The target is a putative Se/S carrier protein-like domain-containing protein from Bacillota, possibly just one domain of it: MEHYFLFAFDSPHAAISAQRLLSGCGAVVMPTLRSITASCGMSLRLRDEAIEQAKAIMRASGISPALYRLYRVEQEGKETRCNLVEF

The starting binder is a 119-residue nanobody: QVQLVESGGGLVQPGGSLRLSCAASGSTSNILIMGWYRQAPGEQRESVASMLDDGIAYYADSVKGRFTISRDNAKNTVALQMNSLKPEDTAVYYCHAVVLYRGRTNLYWGQGTQVTVSS

Backbone model:
């Protein structure tokens, strides 16, 4: 079973800011998954090794927590599950 | 290494204004965020305002319309103009910065400057 972390956004400004801030963590742009309700179609994918640093950067950014959410995305074959991560 | 030095704190009456300033020195070639947190006695440190290197600013709801953050990327300074000050704004204000250096990000904090709003 493979998984990754995904930030989804409700503001294009928040998404663009986060992309810049998390580039040093190896964040990769991808389309927001259809199972995720978010107003911005851009999401940021992160690997396990980078997620704690990414969380720290997002907390320090001052971006309102209401403008983004973090998901743990689990993939098993063709099936995908998204679980909200509180932080 | 990056060092952050705050200035501009002090005592002011309710309704007054103060301007905080913070200068970053050291390895400052790519400062992604400069901003301000505050902490009142017995309370948790809270974000006040921050500004990214492209000029996008974020504010806590409690200070929107009263405080203005500005940043001079050439001088690596950030300022906080605080207007219409209230007693609940009394706190130690900390400058912070997020710096990207050779693919690594590091967070830095200043020593803090006291702001007191009182009759």
């Amino acid at each position: 079973m493979e998984h990754y972390f995904l930030f989804a956004f409700d503001s294009p400004h928040a998404a663009i800011s986060a992309q810049r801030l998390l580039s040093g963590c190896g964040a990769v742009v991808m389309p927001t998954l259809r199972s995720i309700t978010a107003s911005c179609g851009m999401s940021l994918r992160l690997r396990d090794e980078a997620i704690e640093q990414a969380k720290a950067i997002m907390r320090a950014s001052g971006i309102s927590p209401a403008l983004y959410r973090l998901y743990r995305v689990e993939q098993e074959g063709k099936e995908t599950r998204c679980n909200l991560v509180e932080f | 290494q990056v060092q952050l030095v705050e200035s501009g704190g002090g005592l002011v009456q309710p309704g007054g204004s103060l301007r905080l300033s913070c200068a970053a020195s050291g390895s400052t070639s790519n400062i992604l965020i400069m901003g301000w947190y505050r902490q009142a006695p017995g309370e948790q440190r809270e974000s006040v305002a921050s500004m990214l290197d492209d000029g996008i600013a974020y504010y806590a709801d409690s200070v929107k319309g009263r405080f203005t953050i500005s940043r001079d990327n050439a001088k690596n300074t950030v300022a906080l103009q605080m207007n219409s000050l209230k007693p609940e704004d009394t706190a130690v204000y900390y400058c912070h910065a997020v710096v990207l250096y050779r693919g690594r990000t590091n967070l830095y904090w200043g020593q803090g400057t006291q702001v007191t709003v009182s009759s």

Structures and outcomes alike are computed, not measured. Numbering runs sequentially along each chain, without an antibody scheme.

In CDR1, L32 and I33 lie against target L21. In CDR2, D54 forms a salt bridge with target R20, S50 hydrogen-bonds to the backbone of target S61, and Y58 to target S17. Framework Y37 bonds to the backbone of target R59, while CDR3 meets target Q53, I57 and A60. Each step makes substitutions in the best binder so far, the parent.

Problem 1. Would L32V+Y58W+T105N be expected to raise or lower binding?

Solution. Lower it, most likely. In the parent, L32 touches target L21, Y58 bonds to target S17, and T105 to target Q53. Valine shortens the first side chain and tryptophan removes the second's hydroxyl, but the variant has no reliable pose to show which matters.

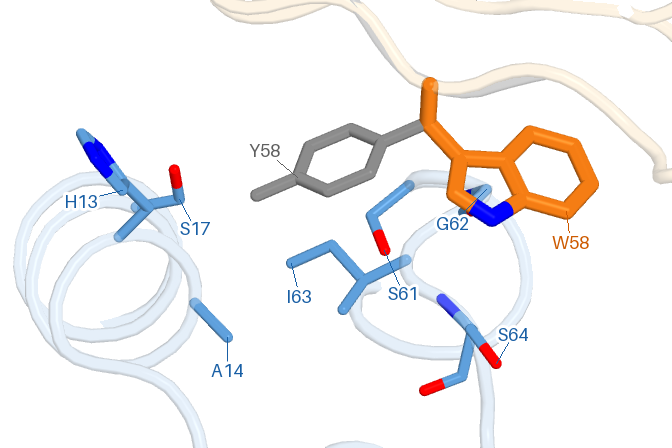
Y58W, laid onto the parent's pose near target S17, G62 and I63, with the old side chain gray, the new one orange and target residues blue. These views use one predicted model apiece and draw its polar contacts as dashes; the discussion ignores those that don't recur across predictions.

Problem 2. What is H96I+T105K predicted to do to binding?

Solution. It weakens predicted binding. Isoleucine cannot repeat H96's hydrogen bond to the backbone of target A60, and lysine puts a long, charged chain where T105 meets target Q53 and I57. The new pose is too uncertain to separate these effects.

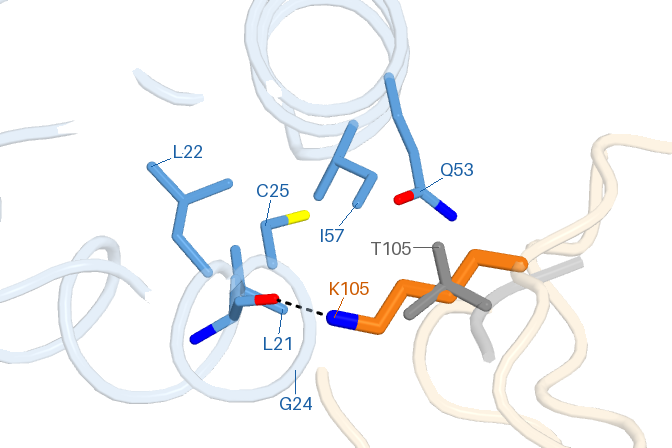
T105K beside target G24, Q53 and I57.

Problem 3. Would swapping the parent for D53A+D54S improve predicted binding?

Solution. No, a setback. Binder D53 grazes target R20 and D54 pairs with its charge. No dependable pose emerges, but removing both CDR2 carboxylates plausibly leaves that arginine without a partner.

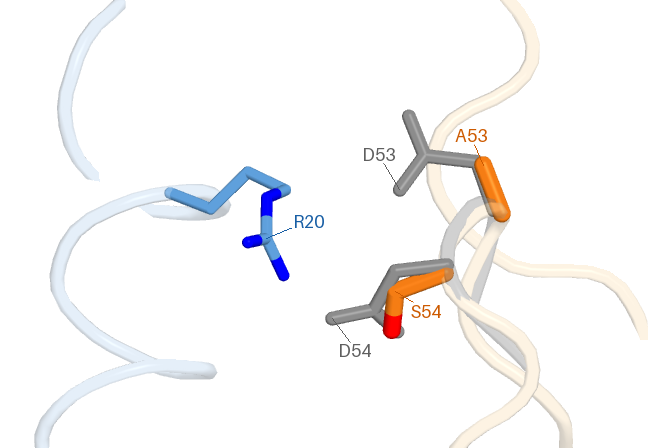
D53A and D54S, laid onto the parent's pose at target R20.

Problem 4. If the parent acquires D54Q+H96V+T105S, which way is binding expected to move?

Solution. Upward, most likely, and this becomes the parent. Q54 gives up the salt bridge to target R20, though neighboring D53 now makes one. V96 only brushes target A60, without histidine's bond. S105 keeps its backbone bond to target Q53, trades I57 for G24, and bonds to the backbone of target L21 and G24. The smaller serine may fit this helix-to-loop junction better, although the three substitutions share the credit.

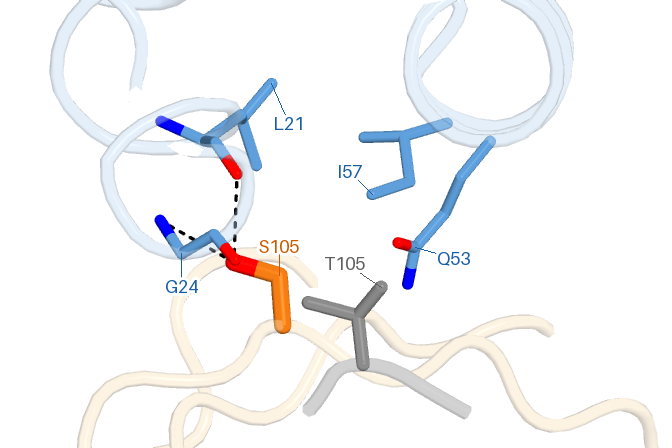
T105S among target L21, G24, Q53 and I57.

Problem 5. Is V98E+R104K+S105N predicted to make the binder stickier?

Solution. No, far less sticky, with no trustworthy pose. In CDR3, V98 rests on target L21 and I57, a greasy patch where burying glutamate is probably costly. Asparagine may also disturb S105's backbone bonding, while R104 has little contact to lose.

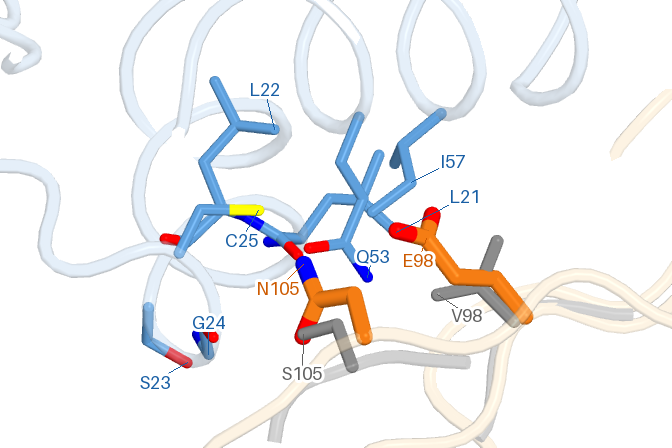
V98E and S105N, laid onto the parent's pose near target L21, G24 and I57.

Problem 6. Would D53E+G103S+R104Y be expected to raise or lower binding?

Solution. Raise it, most likely, so all three carry forward. E53 preserves the salt bridge with target R20, and CDR3 positions 103 and 104 still only skim target G24. Elsewhere, I33 gains target A60 and L52 shifts from target S17 to L21 and S61, while Y58's bond to target S17 and S105's to target L21 disappear. These mixed changes do not clearly explain the gain.

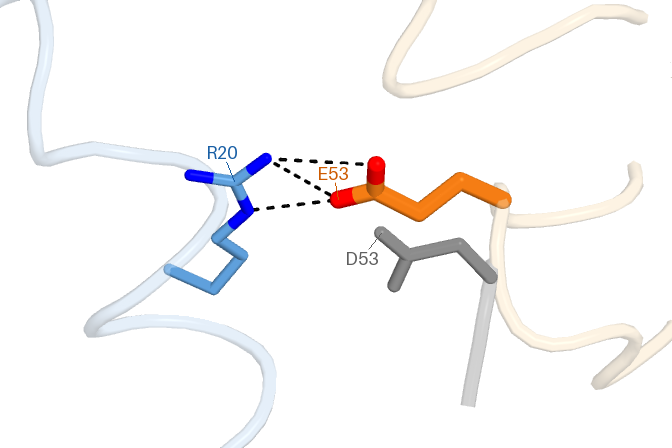
D53E beside target R20.

Problem 7. What is I33L+Y104H predicted to do to binding?

Solution. It strengthens predicted binding, giving a new parent. L33 keeps target L21 and S61 but releases A60, and H104 remains peripheral. L52 returns to target S17, Y58 regains its bond there, and V98 picks up target L21. Leucine's different branching may let its neighbors settle, though it is not tested alone.

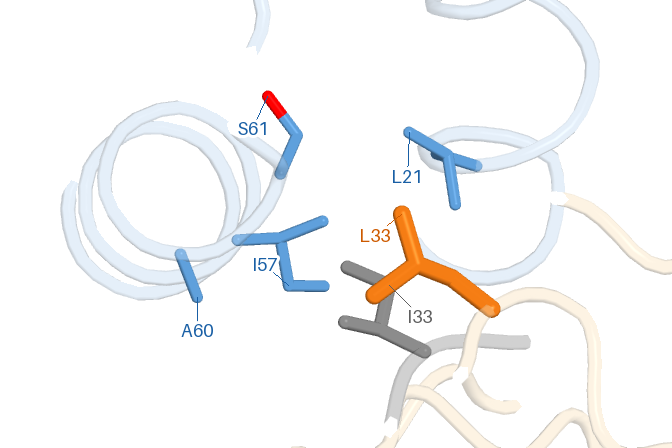
I33L near target L21, A60 and S61.

Problem 8. Would swapping the parent for N30Q+S50R improve predicted binding?

Solution. No, a large setback. In CDR1, Q30 gains a hydrogen bond to target R20, but R50 loses serine's bond to the backbone of target S61 and leans on target G62. L33 leaves target L21, and L52 and Y58 lose interactions with target S17, suggesting that the bulky arginine pushes the surfaces out of register.

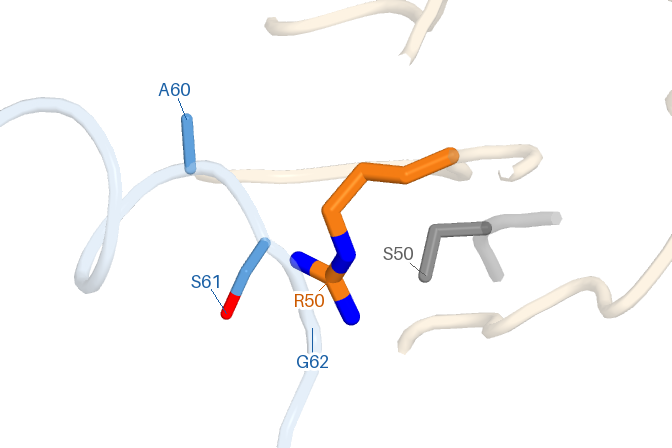
S50R near target A60, S61 and G62.

Problem 9. If the parent acquires S50F+Y58L+V96L, which way is binding expected to move?

Solution. Sharply downward, most likely, and the pose becomes uncertain. The hydroxyls that bond S50 to target S61 and Y58 to target S17 both vanish. Phenylalanine may also crowd the site, while V96 has only a glancing contact with target A60.

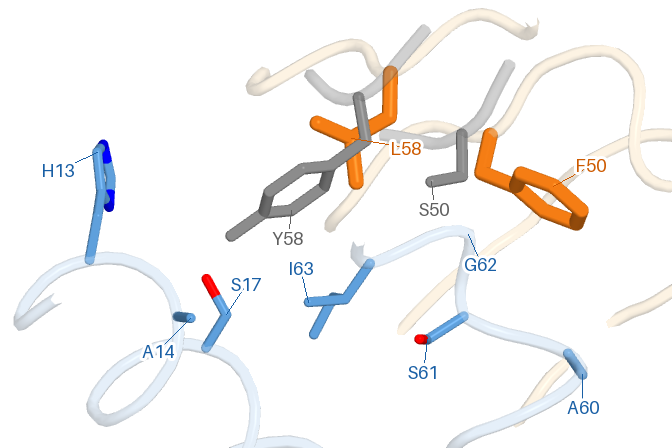
S50F and Y58L near target S17, S61 and G62.

Problem 10. Is N30V+L33V+Y58K predicted to make the binder stickier?

Solution. No, much less sticky. N30 hardly meets target R20, but valine may fall short of L33's contacts with target L21 and S61, and lysine lacks the ring Y58 lays across target S17, G62 and I63. Without a credible pose, both explanations remain inferences.

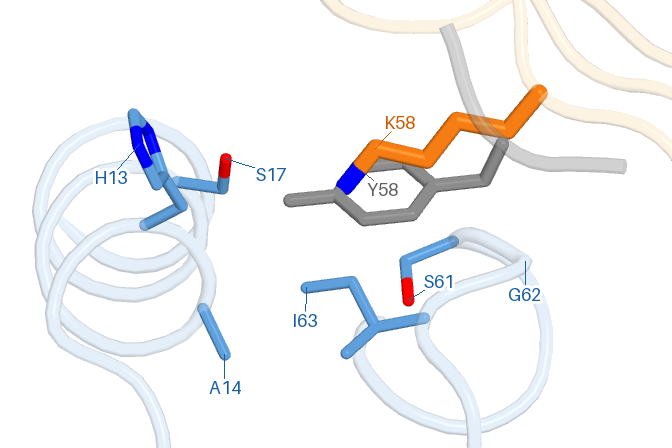
Y58K near target S17, G62 and I63.

Problem 11. Would N30S+S103F+S105W be expected to raise or lower binding?

Solution. Lower it greatly, most likely. N30 and S103 sit at the margins, whereas S105 nestles against target G24, bonding through both side chain and backbone. Tryptophan probably cannot fit so close, though the variant's placement is unresolved.

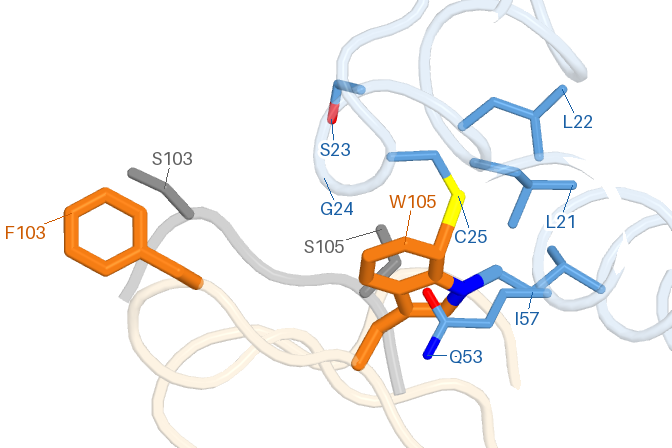
S103F and S105W near target L21, G24 and Q53.

Problem 12. What is V96A+V98D predicted to do to binding?

Solution. It weakens predicted binding severely, leaving no convincing pose. Alanine trims a faint contact with target A60, while aspartate brings charge to target L21 and I57. As in step 5, an acid on this hydrophobic patch is the likelier cause.

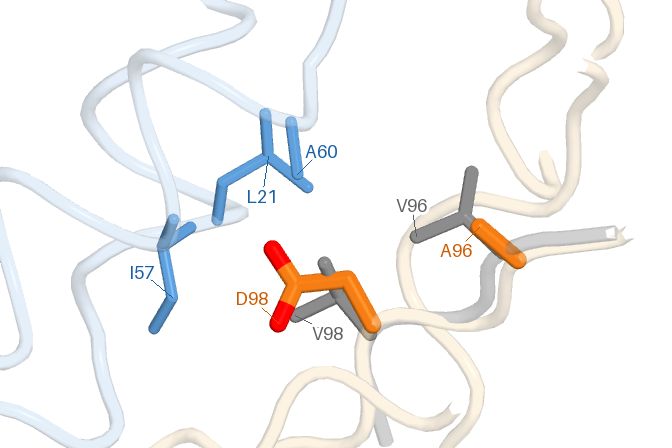
V96A and V98D, laid onto the parent's pose near target L21, I57 and A60.

Problem 13. Would swapping the parent for Y58E+L107H improve predicted binding?

Solution. No, a major setback. Y58 covers target G62 and I63, and L107 in CDR3 covers target A56 and A60. Charged or polar replacements presumably suit these largely nonpolar surfaces poorly, but no firm pose shows how.

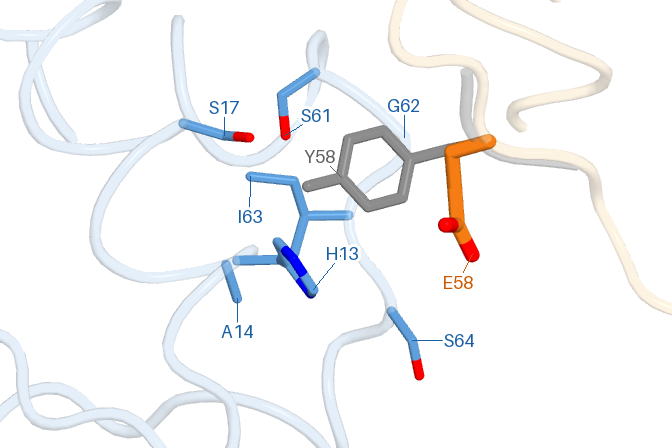
Y58E, laid onto the parent's pose near target S17, G62 and I63.

Problem 14. If the parent acquires L32Y+L52S+Y58H, which way is binding expected to move?

Solution. Downward, most likely, and the binder docks differently. Y32 leaves target R20, keeps L21, and bonds to the backbone of target I57, A60 and S61. S52 abandons target S17 and just reaches A60, while H58 moves to target R59. The new bonds apparently fail to repay the loss of the original arrangement.

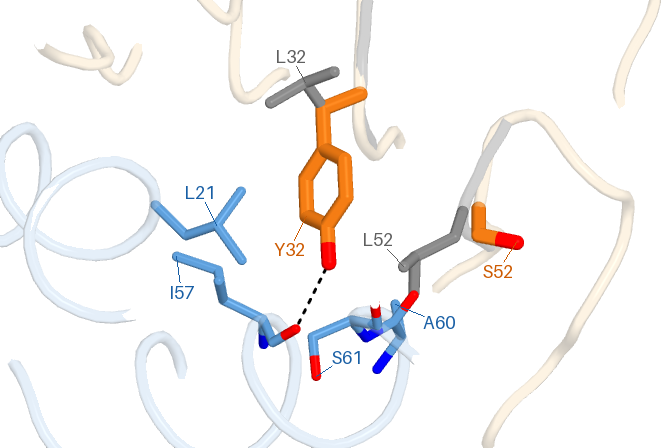
L32Y and L52S, with the parent laid onto the new pose, near target L21, I57, A60 and S61.

Problem 15. Is E53D+H104K predicted to make the binder stickier?

Solution. Yes, stickier, and it becomes the parent. D53 retains the salt bridge to target R20, and K104 stays at the fringe of target G24. L52 gains target R20 and L21, and Q54 settles against target R20. The shorter acid may draw CDR2 closer, but the longer one also appears in an improvement, in step 6, so neither is shown to be superior.

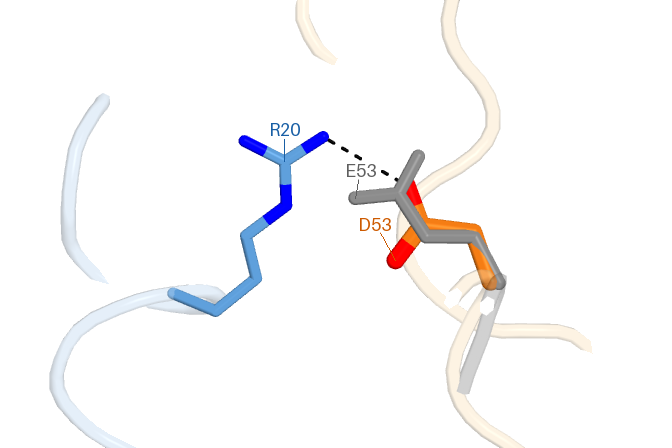
E53D beside target R20.

Problem 16. Would N30L+L33Y be expected to raise or lower binding?

Solution. Lower it steeply, most likely. N30 now hydrogen-bonds to target R20, which leucine cannot do. Y33 keeps target L21 and S61 and adds bonds to the backbone of target A60 and S61, and Y37 also bonds to target A60. The added contacts do not account for the drop; the lost arginine bond or strain from the larger ring might.

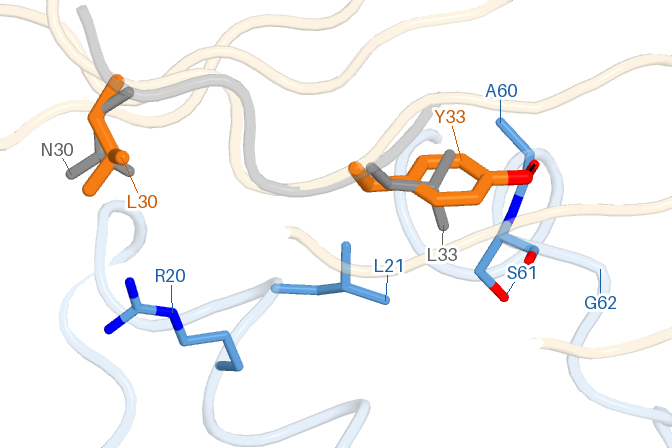
N30L and L33Y near target R20, L21, A60 and S61.

Problem 17. What is D53L+Y58L predicted to do to binding?

Solution. It weakens predicted binding greatly. L53 forfeits the salt bridge, and L32 and L52 also slip off target R20. L58 still touches target G62 and I63 but loses tyrosine's bonds to target S17 and the H13 backbone. A new bond from Y37 to target A60 evidently cannot compensate.

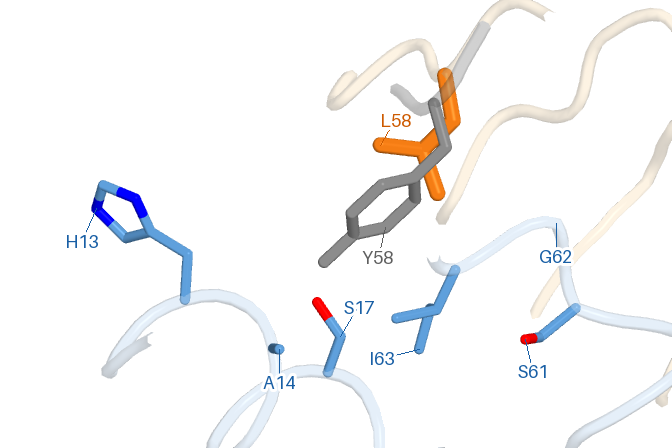
Y58L near target H13, S17, G62 and I63.

The best design comes from step 15 and carries I33L+D54Q+H96V+G103S+R104K+T105S relative to the start. Its modelled interface is confident, and its predicted binding is far better than the starting design's: QVQLVESGGGLVQPGGSLRLSCAASGSTSNILLMGWYRQAPGEQRESVASMLDQGIAYYADSVKGRFTISRDNAKNTVALQMNSLKPEDTAVYYCVAVVLYRSKSNLYWGQGTQVTVSS

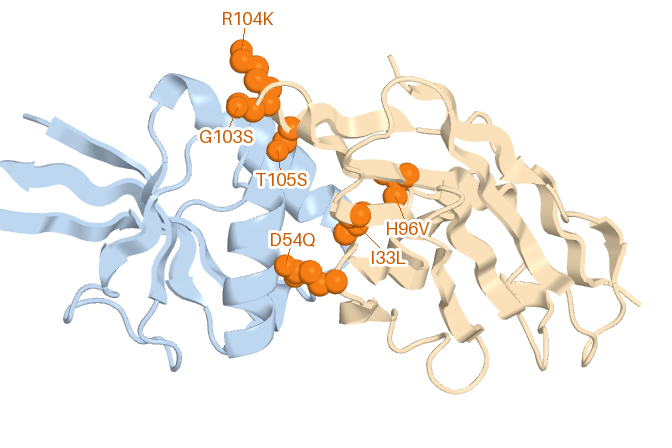
The final complex, with the target pale blue, the binder pale orange and side chains that differ from the start as orange spheres.

The predictions favor a binder that surrounds target R20, with an acid at binder position 53, hydrogen bonding from N30 and packing from L32, L52 and Q54. They favor medium aliphatic side chains at binder 32, 33, 52 and 98 around target L21, and leucine at 107 over target A56 and A60. Small serines suit binder 50 and 105, where the target offers backbone at S61 and G24. Tyrosine at binder 58 combines a ring for target G62 and I63 with a hydroxyl for target H13 and S17, while Y37 holds the backbone of target R59. Binder 104 accepts varied side chains.

The predictions disfavor acids at binder 98, bulk at 50 or 105, tyrosine at 32 or 33, replacing Y58, and leaving target R20 without an acidic partner. Because every step combines substitutions, each of these preferences is an inference.